Fitting a minibinder to a helix-turn-helix protein

The site on this target poses a problem of mixed chemistry. Small and branched nonpolar side chains lie along its helices, with charged residues of both signs nearby and loops that expose polar backbone. A binder has to cover the greasy surface while leaving the polar groups either a partner or access to water.

The target is a Cro/C1-type helix-turn-helix DNA-binding protein from Actinocrispum wychmicini, possibly just one domain of it, and the binder is a 76-residue minibinder. Every structure and binding outcome here is computed, and none is measured.

Target sequence: MLLLCHAVRMEMRDLQARIAENIKVLLAITGIRTQAALARGLGWEAAKITRLLQGKQEWTLSDIVTVGEAFRLDDPFLLTRPVTEVVGAIAPVATVNRQVTEADTRQ

Starting binder: SRAGRRRMLQKNLRIAEKTLARKEAGLPPNEEEEPGVEYEDDEERDLSSIVRRVFPEASIPLLRRLRAHLQAQLAA

Here is the predicted structure of the unmutated complex.
């Protein structure tokens, strides 16, 4: 129990930081440029975006979907993935999709 | 602004081109900022810092796609 609680806490902080980093990368490569411009596009208060990107507020599932849709991601939960997968989604090229047979162990 | 967006995209394109050239040459990644680069504000500086750290993680094929993407953004 205690070891599991510690590991989960570490992963949650990493997940929140990863989402924030991926969004900053997307700002840079799409040219939105500022947090204020992103907030305007989402219909959010600028303070909300600032708190989320600083880690002072947790990303909800609804927040992730809303931002992912604003960047036109086919899967908004790419924002939780390594940054190169997110970049690859913005600059797509015809590639072979690889299926891993072990992937069927999802909830 | 339109001019600020263009300047940032130009800087990011230059970073992508330099990173791609280094990788094609087999050189190690370089996160150093070029001398004389000026930023409009701290937000642009922060984004540039992230780009300099992240682009070297990308493969050569992905960097070529990034270059093309940034070029297309600047052409629009």
């Amino acid at each position: 129990m205690l070891l599991l609680c510690h590991a989960v806490r570490m992963e949650m902080r990493d997940l929140q930081a990863r989402i924030a980093e991926n969004i900053k990368v997307l700002l840079a490569i799409t040219g939105i440029r500022t947090q204020a411009a992103l907030a305007r596009g989402l219909g959010w208060e600028a303070a909300k975006i600032t708190r989320l990107l600083q880690g002072k507020q947790e990303w909800t599932l609804s927040d992730i979907v809303t931002v992912g849709e604003a960047f036109r991601l086919d899967d908004p939960f790419l924002l939780t993935r390594p940054v190169t997968e997110v970049v690859g989604a913005i600059a797509p090229v015809a590639t072979v999709n690889r299926q891993v047979t072990e992937a069927d162990t999802r909830q | 602004s339109r001019a600020g967006r263009r300047r940032m995209l130009q800087k990011n394109l230059r970073i992508a081109e330099k990173t791609l050239a280094r990788k094609e040459a087999g050189l190690p990644p370089n996160e150093e900022e070029e001398p004389g680069v000026e930023y409009e504000d701290d937000e642009e500086r922060d984004l540039s810092s992230i780009v300099r750290r992240v682009f070297p993680e990308a493969s050569i094929p992905l960097l070529r796609r990034l270059r093309a993407h940034l070029q297309a953004q600047l052409a629009a």

In the starting model, the binder's first helix lies against target Ala28, Gly31 and Arg33. Its second helix runs past target Glu21, Lys24 and Val25, and its third meets target Ile29 and the stretch from Thr84 to Val93. Each step mutates the parent, meaning the best design so far, and is judged against it.

We begin with M8R. Binder Met8, in the first helix, packs against target Ala28, Gly31 and Arg33. In the presence of M8R, predicted binding to the target appears diminished. The arginine makes a hydrogen bond to the backbone of Gly31, but it no longer touches Ala28, and it puts a positive charge close to Arg33. The lost packing and the repulsion probably outweigh the new bond, and the parent stays as it is.

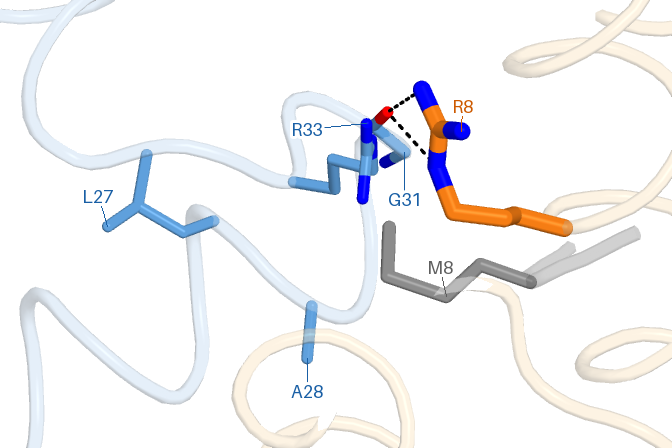
M8R beside target Leu27, Ala28, Gly31 and Arg33, with the old side chain in gray, the new one in orange and the target's residues in blue. Throughout, dashed lines are the polar contacts of just the one model drawn; the description keeps to bonds found in a majority of the models.

The next step is I50D, in the second helix, where binder Ile50 rests against target Lys24. What I50D does, basically, is reduce predicted binding sharply. The model can no longer place the binder with confidence, so there are no new contacts to read. An acid beside a lysine sounds attractive, but most of a lysine side chain is hydrocarbon. Isoleucine can cover that stalk, whereas aspartate is short, costly to take out of water and poor at supporting a helix. We keep Ile50.

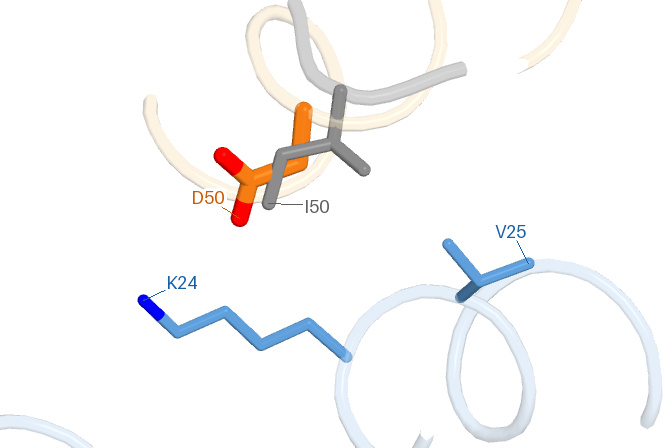
I50D, shown with target Lys24 and Val25.

One turn along the same helix comes R53L. Binder Arg53 forms a salt bridge with target Glu21. Once R53L is in the sequence, affinity is expected to be much lower, and no reliable complex emerges. Leucine offers a carboxylate neither a charge nor a hydrogen bond, so losing the ion pair is the likely cause. The arginine remains.

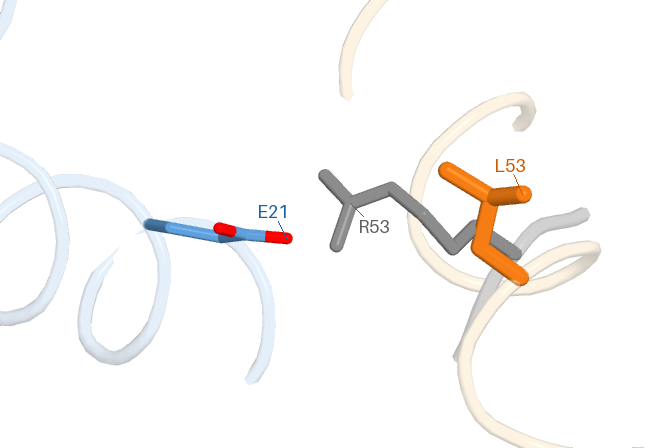
R53L, shown with target Glu21.

Now two mutations arrive together, E43R+E57G. Binder Glu43, early in the second helix, packs against target Thr34 and Gln35 and hydrogen-bonds to the backbone of Gln35. Binder Glu57, at the far end of that helix, only grazes target Val83 and Thr84. The prediction for E43R+E57G is strongly affinity-reducing, with the binder's position left uncertain. Reversing a charge could disrupt the first contact, and glycine could loosen the helix end, but this step cannot separate the two. Neither is kept.

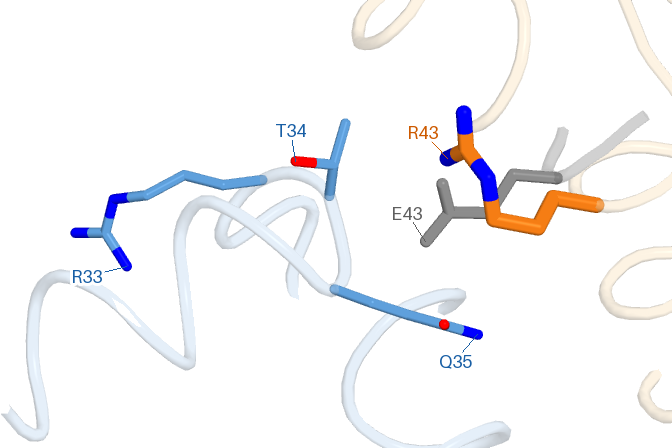
E43R, shown with target Arg33, Thr34 and Gln35.

M8I returns to binder Met8 and its contacts with target Ala28, Gly31 and Arg33. The way I read the prediction, M8I is a loss for binding. Isoleucine keeps only the contact with Arg33. It is nonpolar like methionine, but shorter and branched close to the backbone. Both replacements so far give up Ala28, which suggests that this position needs a flexible, uncharged chain able to reach it. Met8 stays.

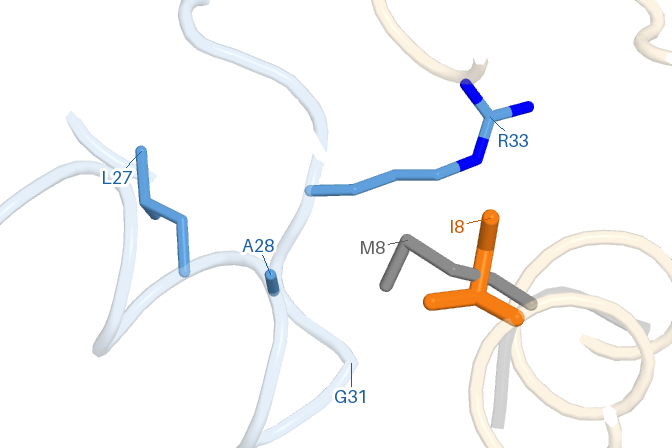
M8I, shown with target Leu27, Ala28, Gly31 and Arg33.

Next is V51L, in the second helix, where binder Val51 makes only faint contact with target Ala28. In the presence of V51L, modelled binding appears enhanced. Leucine packs against both Val25 and Ala28 of the target. Its extra carbon seems to close a gap over this nonpolar patch, and leucine is also more comfortable in a helix than valine. The design carrying Leu51 becomes the parent.

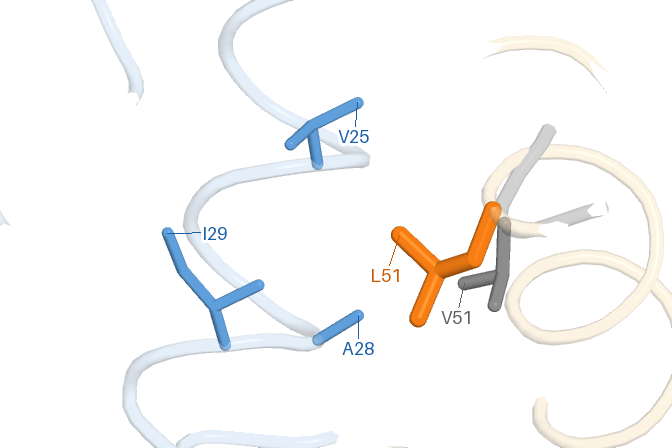
V51L, shown with target Val25, Ala28 and Ile29.

V54I also adds a single carbon. In the current parent, binder Val54 packs against target Glu21, Val25 and Val83. What V54I does in the model is cut binding severely, leaving no trustworthy arrangement of the two chains. The known contacts do not explain so large an effect, though valine may already fill the available space. Compare this with position 51, where the old side chain was hardly in contact at all. Val54 is retained.

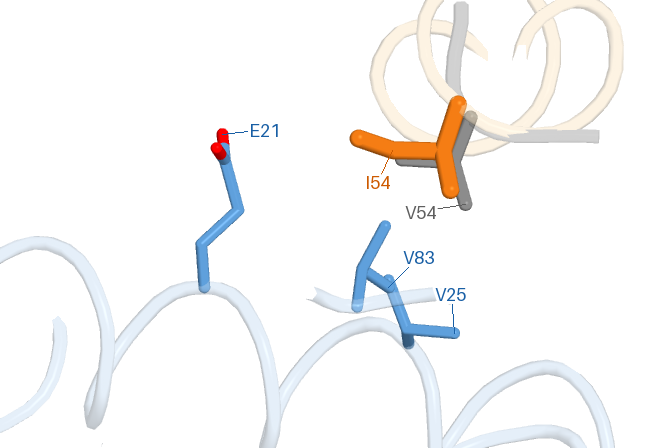
V54I, shown with target Glu21, Val25 and Val83.

Its neighbor is the subject of F55P. Binder Phe55, late in the second helix, packs against target Ile29. Once F55P is in the sequence, predicted affinity is far lower, and the binder finds no convincing place on the target. Proline removes the broad nonpolar ring that meets Ile29. It also lacks a backbone NH and may distort the helix, so either effect could contribute. The mutation is dropped.

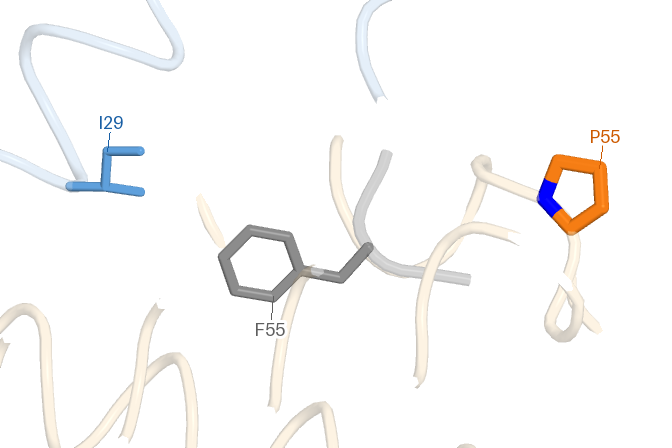
F55P beside target Ile29, with the variant laid onto the parent's pose.

The following step is E43R by itself. Binder Glu43 here touches target Thr34 and hydrogen-bonds to the backbone of Gln35. The computed verdict on E43R is strongly affinity-reducing, again without a dependable complex. So in this parent the charge reversal is enough to do the damage, and we still know nothing about E57G alone. A carboxylate can accept a hydrogen bond from a backbone NH, which an arginine side chain cannot, and target Arg33 is nearby to repel a positive charge. Both are plausible reasons, and Glu43 stays.

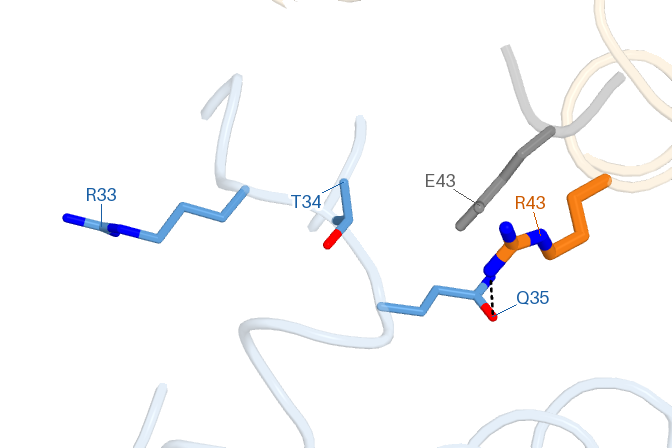
E43R as a single mutation, shown with target Arg33, Thr34 and Gln35.

E40Y falls in the loop before the second helix, where binder Glu40 forms a salt bridge with target Arg33. As I see it, E40Y is a heavy predicted loss for binding, and the model cannot settle on how the chains meet. Tyrosine can in principle stack against an arginine, but it is bulky and uncharged. Removing part of the negative charge around Arg33 is the likeliest explanation. The parent keeps Glu40.

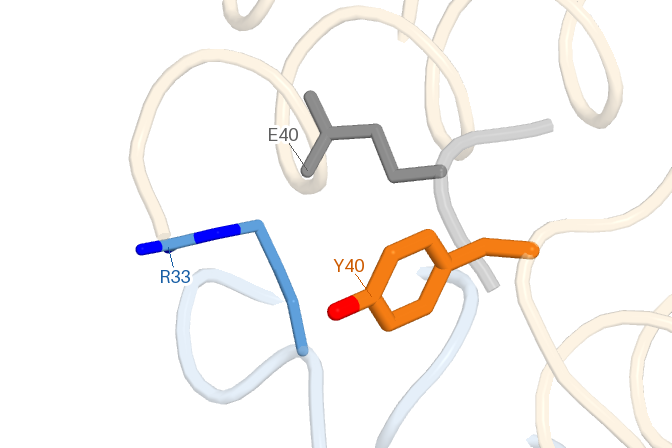
E40Y, shown with target Arg33.

Back in the first helix we have N12S. Binder Asn12 hydrogen-bonds to the backbone of target Ala28. With N12S present, binding is predicted to be enhanced. Serine makes the same hydrogen bond, and the differences appear elsewhere: binder Leu9 now touches target Ile29, and binder Glu44 packs against target Arg33 and forms a salt bridge with it. Perhaps the smaller side chain lets the binder settle more snugly while preserving the polar contact. Ser12 joins Leu51 in the new parent.

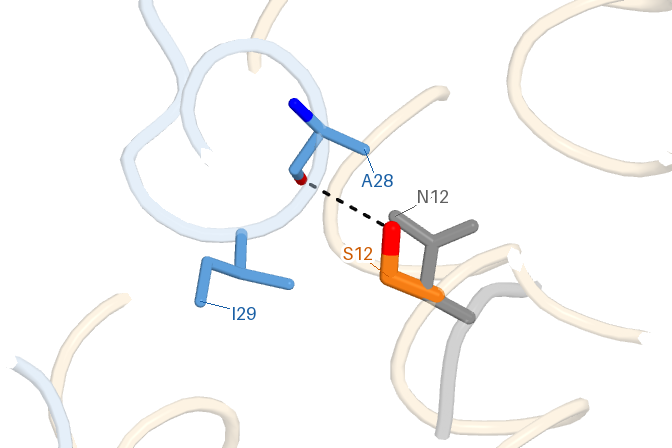
N12S, shown with target Ala28 and Ile29.

G4A lies near the start of that helix, where binder Gly4 just brushes target Arg33. What G4A does, basically, is leave predicted binding about as it was. Alanine is equally marginal in its contact with Arg33, while a salt bridge between binder Asp46 and target Lys24 drops out of the model. The added methyl group seems to find little to pack against, and it is not carried forward.

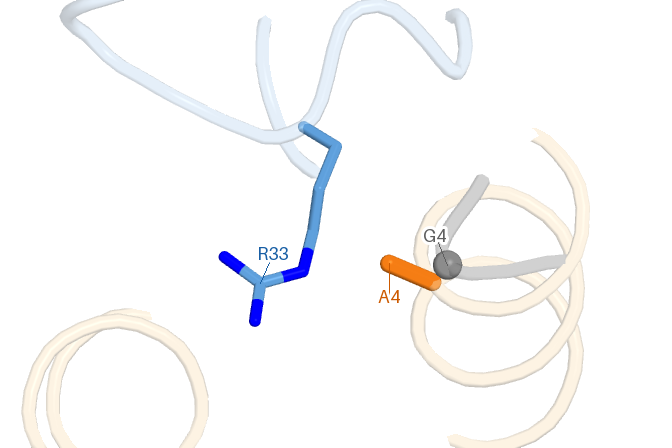
G4A, shown with target Arg33.

M8F+E44W brings in two aromatic rings. In this parent, binder Met8 packs against target Ala28 and Arg33, while binder Glu44, in the second helix, lies against Arg33 and pairs with its charge. Once M8F+E44W is in the sequence, affinity is expected to be much lower, and no credible binding geometry remains. Two rigid rings may crowd Arg33 just as it loses an acidic partner. That would fit the earlier results at position 8, but neither mutation is tested alone, so the blame cannot be assigned. Both are discarded.

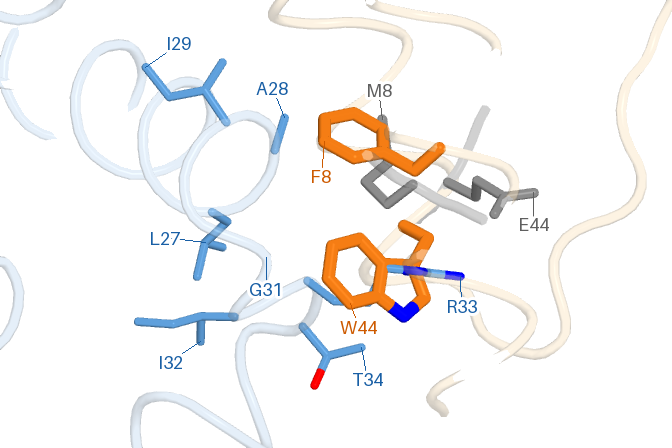
M8F+E44W beside target Leu27, Ala28, Ile29, Gly31, Ile32, Arg33 and Thr34, with the variant laid onto the parent's pose.

F55E revisits binder Phe55 and its packing against target Ile29. The predicted effect of F55E is strongly affinity-reducing, with no well-defined complex to inspect. Glutamate suits a helix much better than proline does, yet the outcome is similar. What the two share is the loss of a large nonpolar side chain, so that loss is probably central, made worse here by putting a charge beside isoleucine. Phe55 remains.

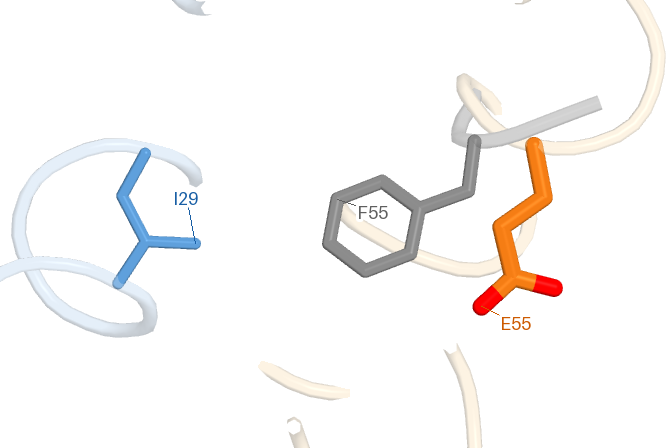
F55E beside target Ile29, with the variant laid onto the parent's pose.

Then comes A58F+H69Y. Binder Ala58, in the loop between the second and third helices, scarcely reaches target Thr84. Binder His69, in the third helix, packs against target Ile90 and Ala91 and hydrogen-bonds to the backbone of Ile29. The way I read the model, A58F+H69Y is a gain for binding. Phe58 spreads over target Val83, Thr84 and Val87, while Tyr69 keeps the packing on Ile90 and Ala91 without the hydrogen bond. Elsewhere, binder Leu9 picks up target Thr30 and binder Leu47 picks up target Arg33, while Glu44 loses its packing on Arg33 and the Asp46 salt bridge disappears. Covering more nonpolar surface is a reasonable explanation, but the credit belongs to the pair, and both enter the parent.

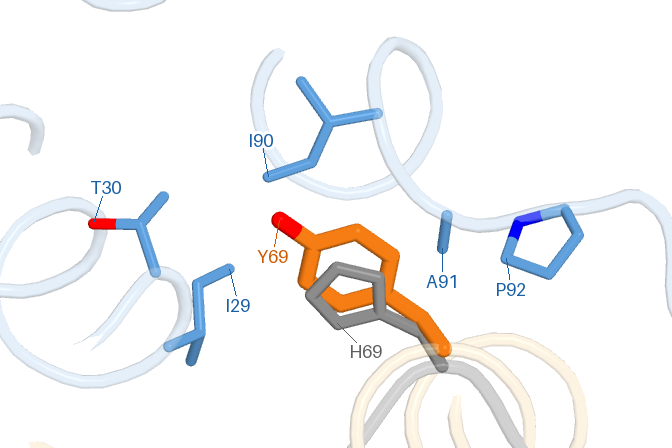
H69Y, shown with target Ile29, Thr30, Ile90, Ala91 and Pro92.

R5T changes binder Arg5, which lies against target Gly31 from the first helix. In the presence of R5T, predicted binding appears essentially unaffected. Threonine keeps the contact and adds a hydrogen bond to the backbone of Gly31. An exposed hydrogen bond often gains little over the ones water already supplies, which may be why so little changes. The parent keeps Arg5.

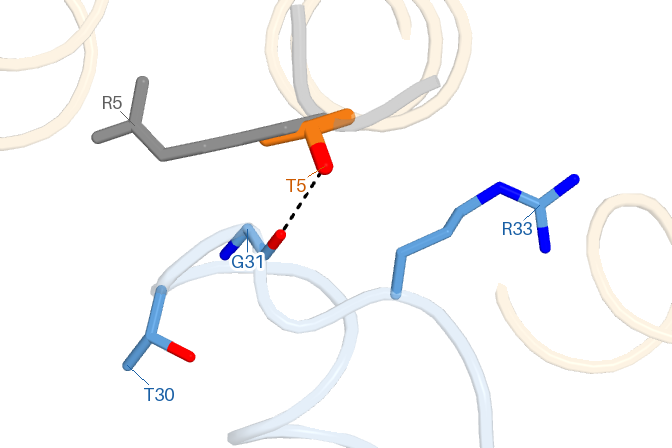
R5T, shown with target Thr30, Gly31 and Arg33.

The best design overall therefore carries N12S+V51L+A58F+H69Y. It is predicted to bind far better than the starting design, and its interface is modelled with confidence.

Final binder: SRAGRRRMLQKSLRIAEKTLARKEAGLPPNEEEEPGVEYEDDEERDLSSILRRVFPEFSIPLLRRLRAYLQAQLAA

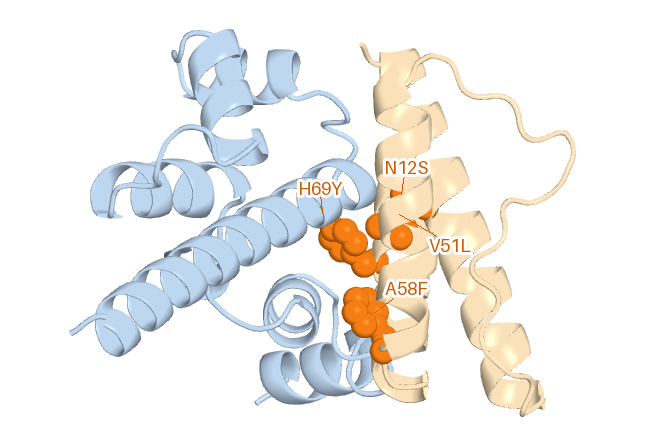
The whole final complex, with the target in pale blue, the binder in pale orange and the side chains that differ from the start as orange spheres.

What the predictions favor against this target is a closely fitted nonpolar center. Binder Leu47 and Leu51 cover the helix bearing target Ala28, Ile50 lies along target Lys24, and Phe55 meets target Ile29 together with Leu9, Leu66 and Leu70. Val54, Phe58 and Leu62 cover the patch formed by target Val83, Thr84 and Val87, while Arg65 and Tyr69 reach the region around target Ala91. The aromatics at 58 and 69 are supported only as a pair, and the leucines other than Leu51, like Arg65, are untested by mutation.

Around that center, the predictions favor complementary polar groups: binder Arg53 opposite target Glu21, Glu43 at the backbone of target Gln35, a small hydrogen-bonding Ser12 at the backbone of target Ala28, and acids near target Arg33. In the final model Asp41 and Glu44 pair with that arginine, and Glu40 appears worth keeping even though it no longer does so directly. Position 8 does best with flexible methionine, while positions 4 and 5 tolerate the changes tried. The things to avoid are positive charge near Arg33, removing the partner of Glu21, acids at the nonpolar positions 50 and 55, proline at 55, and extra bulk where a side chain is already well packed, as at position 54.